Student: One phenylalanine stands out in a largely charged site on flagellar protein FlbD from Bacillales. How does an antibody Fv engage such a surface?

Target: MITLTNFKGDTFTLNAMYIEKVESLPDTTITLVNGKKYFVKETEKEVSKLSQRFYEKIGMLPWHQQVGEESGK

Starting antibody: VH: QITLKESGPTLVKPTQTLTLTCTVSGFSLTDYRVHWIRQPPGKALEWLGVIYAGGYSAYNAAFMSRLTITKDNSKNQVVLTMNNMDPVDTATYYCAREDKKSGTSDYWGQGTLVTVSS VL: DIQMTQSPSSLSASVGDRVTITCKASQDIDDALAWYQQKPGKAPKLLIYDASNRATGVPDRFSGSGYGTDFTFTISSLQPEDIATYFCQQVFSFRRTFGQGTKLEIK

Predicted complex (target, then binder):
Amino acid sequence: MITLTNFKGDTFTLNAMYIEKVESLPDTTITLVNGKKYFVKETEKEVSKLSQRFYEKIGMLPWHQQVGEESGK
Amino acid sequence: QITLKESGPTLVKPTQTLTLTCTVSGFSLTDYRVHWIRQPPGKALEWLGVIYAGGYSAYNAAFMSRLTITKDNSKNQVVLTMNNMDPVDTATYYCAREDKKSGTSDYWGQGTLVTVSS
Amino acid sequence: DIQMTQSPSSLSASVGDRVTITCKASQDIDDALAWYQQKPGKAPKLLIYDASNRATGVPDRFSGSGYGTDFTFTISSLQPEDIATYFCQQVFSFRRTFGQGTKLEIK
Repeated sequence: MITLTNFKGDTFTLNAMYIEKVESLPDTTITLVNGKKYFVKETEKEVSKLSQRFYEKIGMLPWHQQVGEESGK
Repeated sequence: QITLKESGPTLVKPTQTLTLTCTVSGFSLTDYRVHWIRQPPGKALEWLGVIYAGGYSAYNAAFMSRLTITKDNSKNQVVLTMNNMDPVDTATYYCAREDKKSGTSDYWGQGTLVTVSS
Repeated sequence: DIQMTQSPSSLSASVGDRVTITCKASQDIDDALAWYQQKPGKAPKLLIYDASNRATGVPDRFSGSGYGTDFTFTISSLQPEDIATYFCQQVFSFRRTFGQGTKLEIK
């Protein structure tokens, strides 16, 4: 689960496995695979990084690629 | 031509509320975010907050209790309101447009110096 | 919040010198770093975005590099008109933060 901030200023948690895309429309919009949309204060880069860290923790990224990214090569 | 211009009082007494208006031209507030940044004389830039295209705002945690940013899309105006002004709040106040692609401040107003003194 | 530590705080150099300014983030910000130039009495001007990309109209002598936490800004051959204060800014978080600035003087 990743923690995000809605436009009301409330935090919520989202299962990053269900994120289909993140885009600026013009504010950061998360579209889930079921078509549901969330508008968040976080930047696209923030959401992408949070999702990457989540995938690494649950083992969705290959060990070799995961180690290289974390170590900076 | 993209422009931003800050306007409002240049002198405010301690405890008073500051209201500044950023008037924009050459872009729509429904398409772009606008930031407020200040700079005390001879000191570093300090980010105050942003108003999103959707009309919501986010603030520097140090100012959340006394800072409000609003806008009127039809008037091309972004308004900063800061309560309980103190002499340490003396600074040049800027508004700046956020670039959609990079998220950086690509166009800035000229700034307005606000002096807070008795 | 993400803290940006910029160094040096001031720098004196001669025309034609190579000038290097560094900026360190308190956490990984990928390439989400901007560099601004502020001439005396003026608003800041964007020079570099995404750590290494020059903004439109910015001379080739200005460059940036870095990824993650450690970032470098370079002027390859200092010119008289480059007298300014230079700021880094992280744009990774929606709560932006600036470095403390580097005042550049010509000796």

Tutor: The structures and binding outcomes here come from a predictive model, not from experiments. HC and LC mark the antibody's heavy and light chains, each numbered sequentially.

That phenylalanine, target F7, lies against HC Y56. HC R33 forms a salt bridge with target D27, while LC aspartates pair with target K45 and K49 on a helix. Each mutant is compared with the parent, the best design so far.

Student: What comes of HC Y to W at position 56 with LC F to V at position 94?

Tutor: The pair is predicted to be damaging. HC W56 adds a hydrogen bond to the backbone of target F7, but the smaller LC V94 loses target K41 and a backbone hydrogen bond to target E46. HC A58 also leaves that lysine.

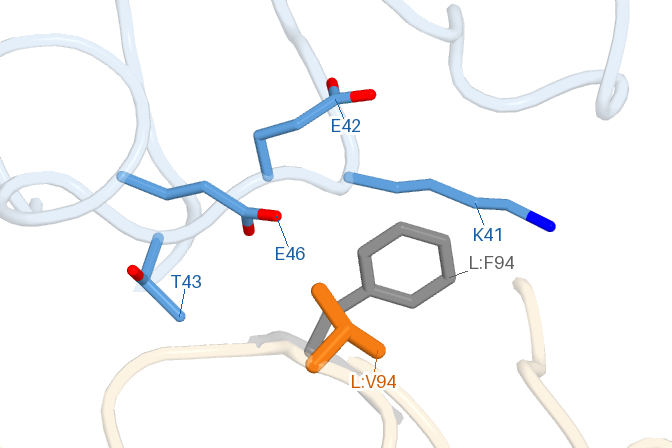
LC F to V at position 94 near target K41, E42 and E46, with the old side chain gray, the new one orange and the target blue. Only one of the repeated predictions is pictured each time, with dashes for its possible hydrogen bonds; the description keeps to bonds found in a majority of the models.

Student: And HC A to Y at position 53 with LC D to Y at position 30?

Tutor: The modelled interface deteriorates sharply, leaving no reliable pose. In the parent, HC A53 sits against target P26 and LC D30 pairs with target K49, so crowding or lost charge could be responsible.

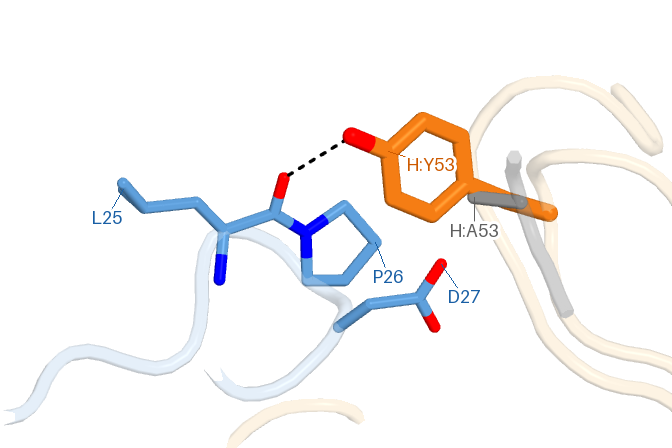
HC A to Y at position 53, beside target P26 and D27.

Student: What about HC Y to F at position 56, LC D to T at position 28 and LC S to G at position 93?

Tutor: They are predicted to be very damaging, and the antibody's placement becomes uncertain. Threonine cannot keep the salt bridge from LC D28 to target K49, and glycine may loosen its loop, but neither effect is isolated.

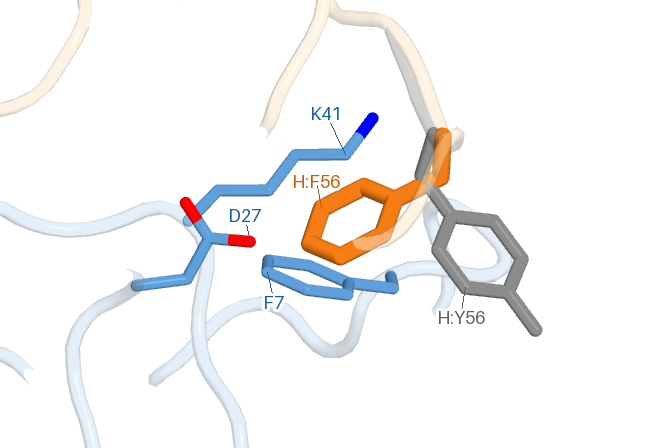
HC Y to F at position 56, drawn on the parent's pose near target F7, D27 and K41.

Student: Suppose HC Y to W at position 56 comes with LC F to Y at position 94?

Tutor: The modelled interface improves, and this becomes the parent. HC W56 reaches beyond target F7 to D27, F39 and K41, while LC Y94 keeps the phenylalanine's contacts. Only LC position 94 separates this from the earlier tryptophan mutant, so tyrosine is favored over valine there.

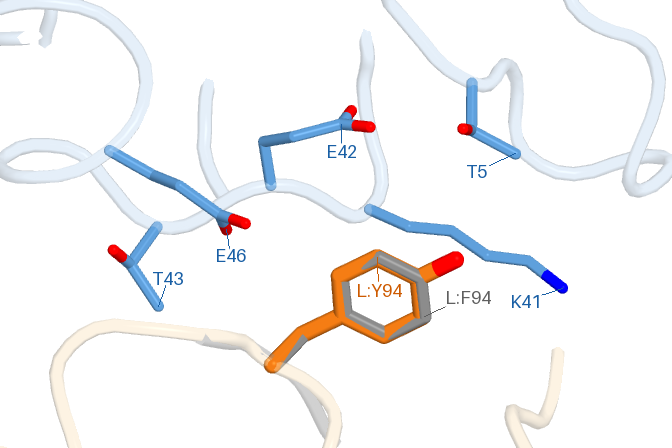
LC F to Y at position 94, near target K41, E42 and E46.

Student: How about HC W to F at position 56, HC K to H at position 100 and LC D to I at position 30?

Tutor: Together they are predicted to be advantageous, and all carry forward. HC F56 retains only target F7, but HC H100 meets target S24 and P26, where lysine has no stable contact. LC I30 trades a salt bridge for packing against target K45 and K49, plausibly along their hydrocarbon stems. LC Y94 loses its backbone hydrogen bond. No single mutation can take the credit.

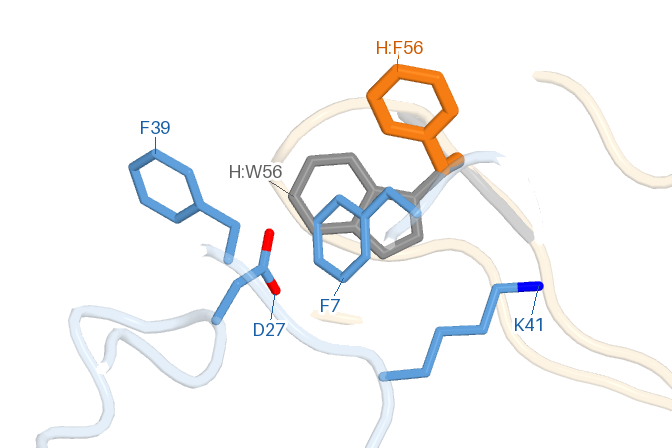
HC W to F at position 56, with target F7, D27, F39 and K41.

Student: And HC S to K at position 57 with LC D to Q at position 50?

Tutor: This mutant is predicted to be damaging. Target K41 loses its backbone hydrogen bond with HC position 57 and its contact with HC A58. Neutral LC Q50 only grazes target K45, giving up a salt bridge.

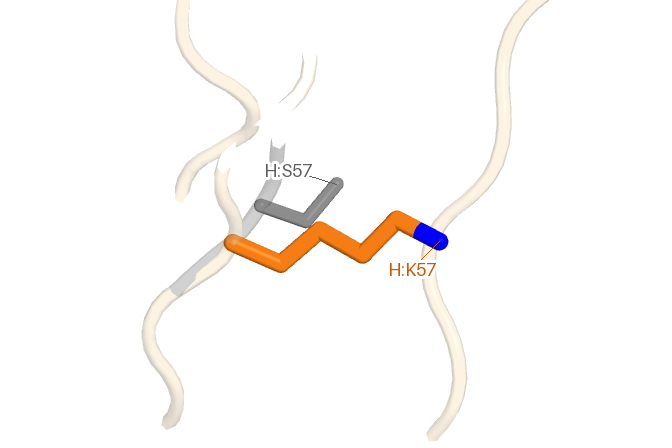
HC S to K at position 57.

Student: What do HC Y to L at position 52 and HC G to A at position 54 do?

Tutor: The modelled interface improves, giving a new parent. HC L52 keeps target F7 but drops the tyrosine's contacts with target D27 and K41. HC A54 preserves a backbone hydrogen bond to target D27 and adds packing against target F7. Compact nonpolar groups may suit that ring.

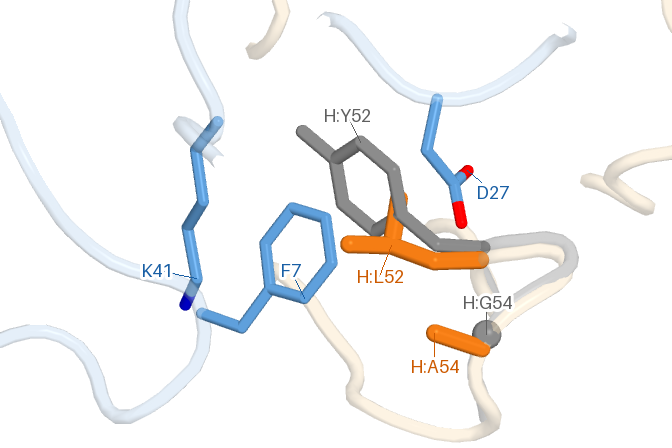
HC Y to L at position 52 and G to A at position 54, near target F7, D27 and K41.

Student: Next, HC S to T at position 57, LC I to D at position 30 and LC Y to P at position 94?

Tutor: These are predicted to be severely damaging, with no dependable pose. Proline removes the ring lying against target K41 and E42 and constrains the backbone, though the other mutations may contribute.

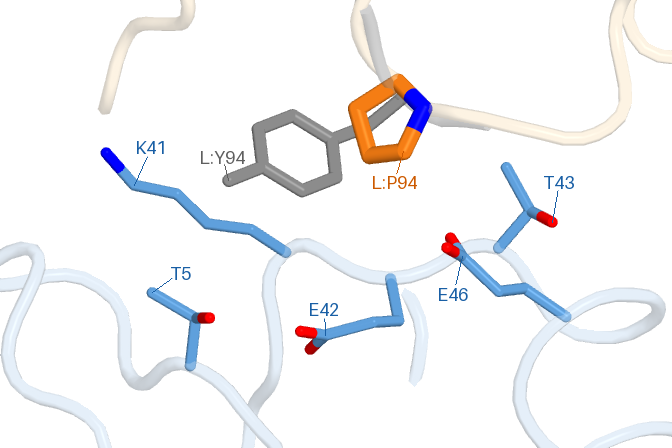
LC Y to P at position 94, beside target K41 and E42.

Student: What of HC R to K at position 33, HC L to D at position 52 and LC D to K at position 50?

Tutor: The modelled interface deteriorates greatly, and its geometry is unresolved. Judging from the parent, the mutations alter the partner of target D27, put a charge beside target F7 and confront target K45 with another lysine.

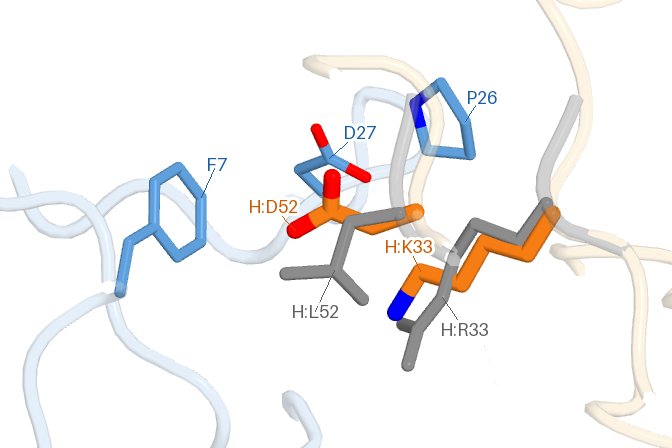
HC R to K at position 33 and L to D at position 52, near target F7, P26 and D27.

Student: And HC A to W at position 53 with HC A to N at position 58?

Tutor: That combination is predicted to be very damaging. The old contacts persist, HC W53 adds packing against target D27, and HC N58 adds a hydrogen bond to target K41, so contacts do not explain it.

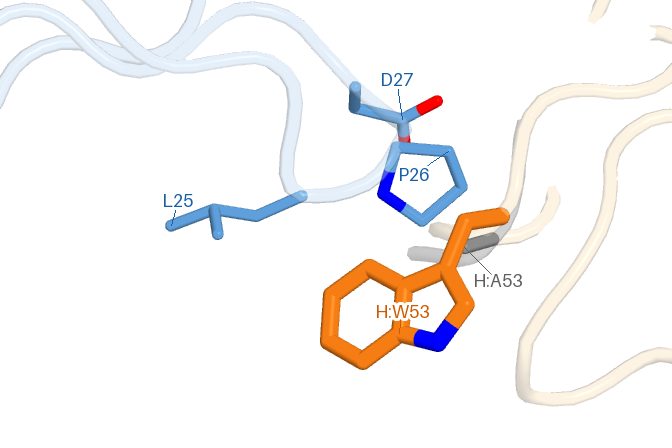
HC A to W at position 53, beside target P26 and D27.

Student: How do HC F to Y at position 56, HC S to D at position 102 and LC V to T at position 91 fare?

Tutor: They are predicted to be tolerated, without gain, so the parent stays. Either ring at HC position 56 meets target F7 and K8, HC position 102 makes no lasting contact, and LC position 91 still just brushes target T43.

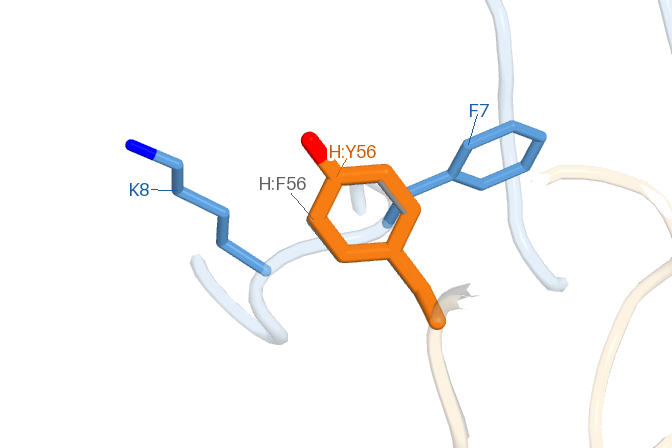
HC F to Y at position 56, beside target F7 and K8.

Student: What about LC I to Q at position 30 with LC Y to N at position 94?

Tutor: The modelled interface deteriorates markedly. Packing against target K45, K41 and E42 gives way to glancing contacts at most, and HC A58 loses target K41. Polar amides seem poor substitutes for these nonpolar surfaces.

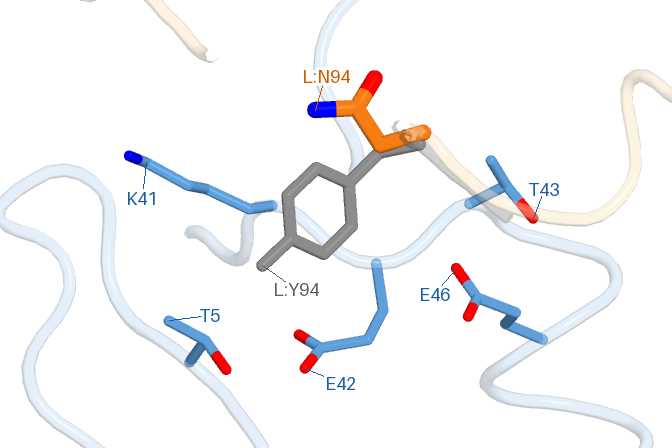
LC Y to N at position 94, near target K41, E42 and T43.

Student: And just HC F to Y at position 56 with HC S to D at position 102?

Tutor: The pair is predicted to be tolerated, with unchanged contacts, and the parent remains. The outcome is similar with or without LC T91, suggesting that mutation is neutral.

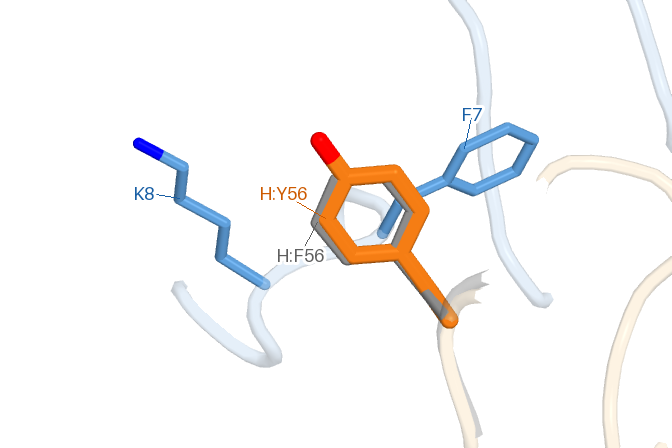
HC F to Y at position 56, with target F7 and K8.

Student: What follows from HC L to D at position 52, HC F to V at position 56 and LC Y to V at position 94?

Tutor: This set is predicted to be highly damaging, and no trustworthy pose emerges. It may strip nonpolar cover from target F7 and K41 at once.

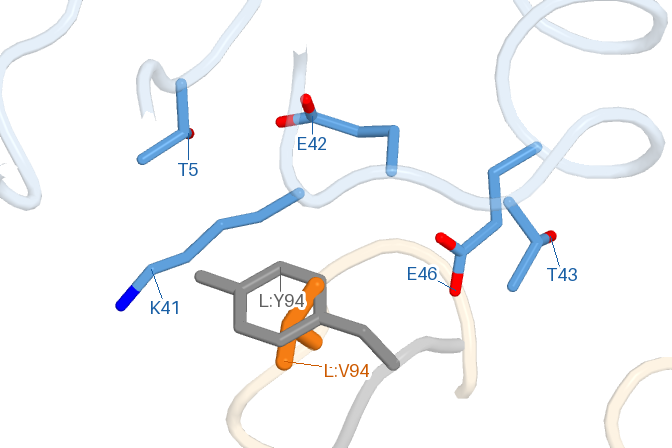
LC Y to V at position 94, near target K41 and E42.

Student: And HC L to F at position 52 with LC I to D at position 30?

Tutor: The modelled interface deteriorates. HC F52 adds contacts with target D27 and K41, while LC D30 exchanges packing against target K45 for a salt bridge to target K49. These contacts give no clear reason for the decline.

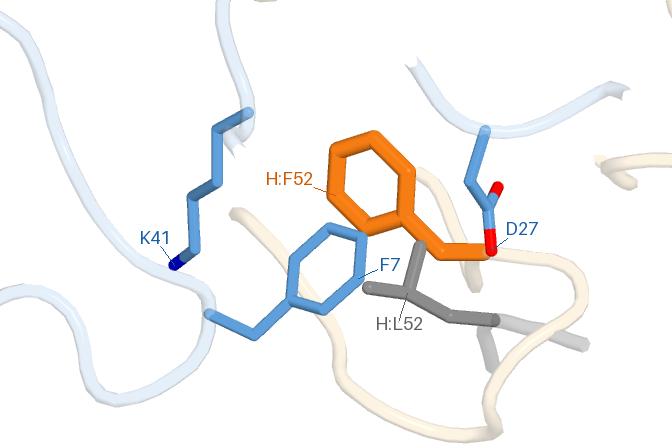
HC L to F at position 52, with target F7, D27 and K41.

Student: How about HC A to I at position 54 with HC A to D at position 58?

Tutor: They are predicted to be damaging. HC I54 keeps the alanine's contacts and HC D58 gains a salt bridge to target K41. Bulk or burying a charge may carry a cost that the contacts do not reveal.

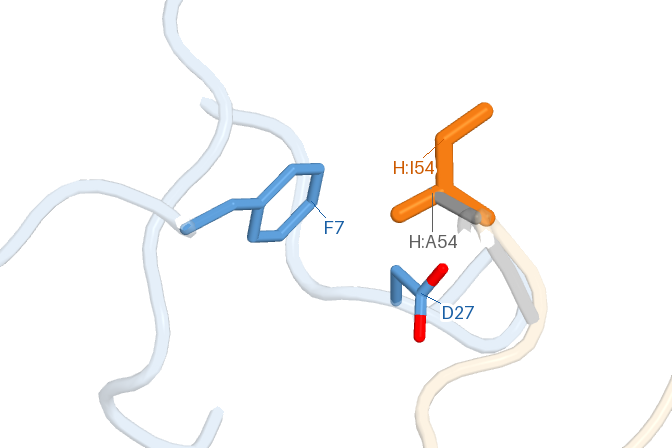
HC A to I at position 54, beside target F7 and D27.

Student: And LC V to I at position 91 with LC Y to E at position 94?

Tutor: The modelled interface deteriorates steeply. LC I91 still only skims target T43. LC E94 forms a salt bridge with target K41 but leaves target E42, perhaps through repulsion, and HC A58 loses target K41. New contacts from LC D28 to target K49 and LC A32 to target K45 apparently do not compensate.

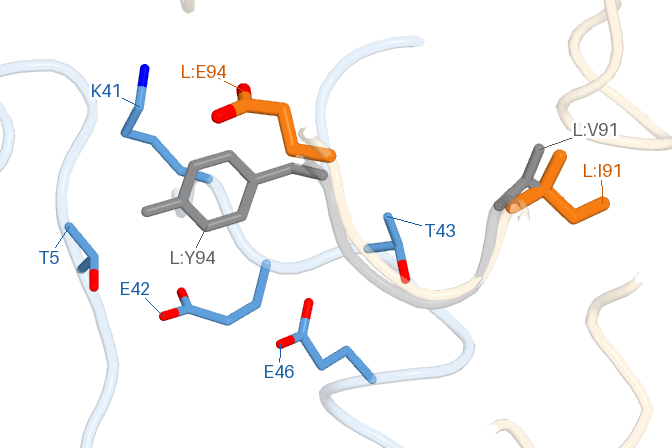
LC Y to E at position 94 and V to I at position 91, near target K41, E42 and T43.

Student: Which design comes out best overall?

Tutor: The current parent: VH: QITLKESGPTLVKPTQTLTLTCTVSGFSLTDYRVHWIRQPPGKALEWLGVILAAGFSAYNAAFMSRLTITKDNSKNQVVLTMNNMDPVDTATYYCAREDHKSGTSDYWGQGTLVTVSS VL: DIQMTQSPSSLSASVGDRVTITCKASQDIIDALAWYQQKPGKAPKLLIYDASNRATGVPDRFSGSGYGTDFTFTISSLQPEDIATYFCQQVFSYRRTFGQGTKLEIK

It carries HC L52, A54, F56 and H100, with LC I30 and Y94. Its modelled interface improves greatly on the start and is predicted with confidence.

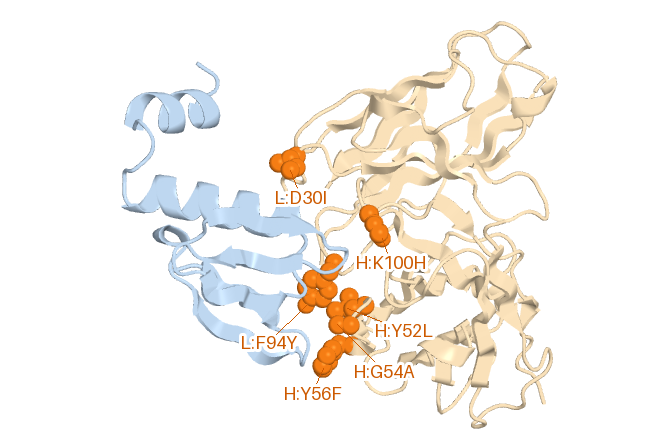
The final complex, with the target pale blue, the antibody pale orange and side chains that differ from the start as orange spheres.

Student: So what does this target want from a binder?

Tutor: The predictions favor nonpolar cover for target F7, from leucine at HC position 52, alanine at HC position 54 and an aromatic ring at HC position 56. Target P26 meets HC A53 and H100. Target K41 and E42 suit an aromatic ring at LC position 94, with the small HC S57 and A58 also holding the lysine.

Charge pairing completes the site: HC R33 with target D27, LC D31 and D50 with target K45, and LC D28 with target K49. LC I30 and F92 lie against the same helix.

Because the mutations come in groups, the warnings are inferences. The predictions disfavor bulk at HC position 53, aspartate at HC position 52, removal of the acids at LC positions 28 and 50, and loss of the ring at LC position 94, even in exchange for a salt bridge.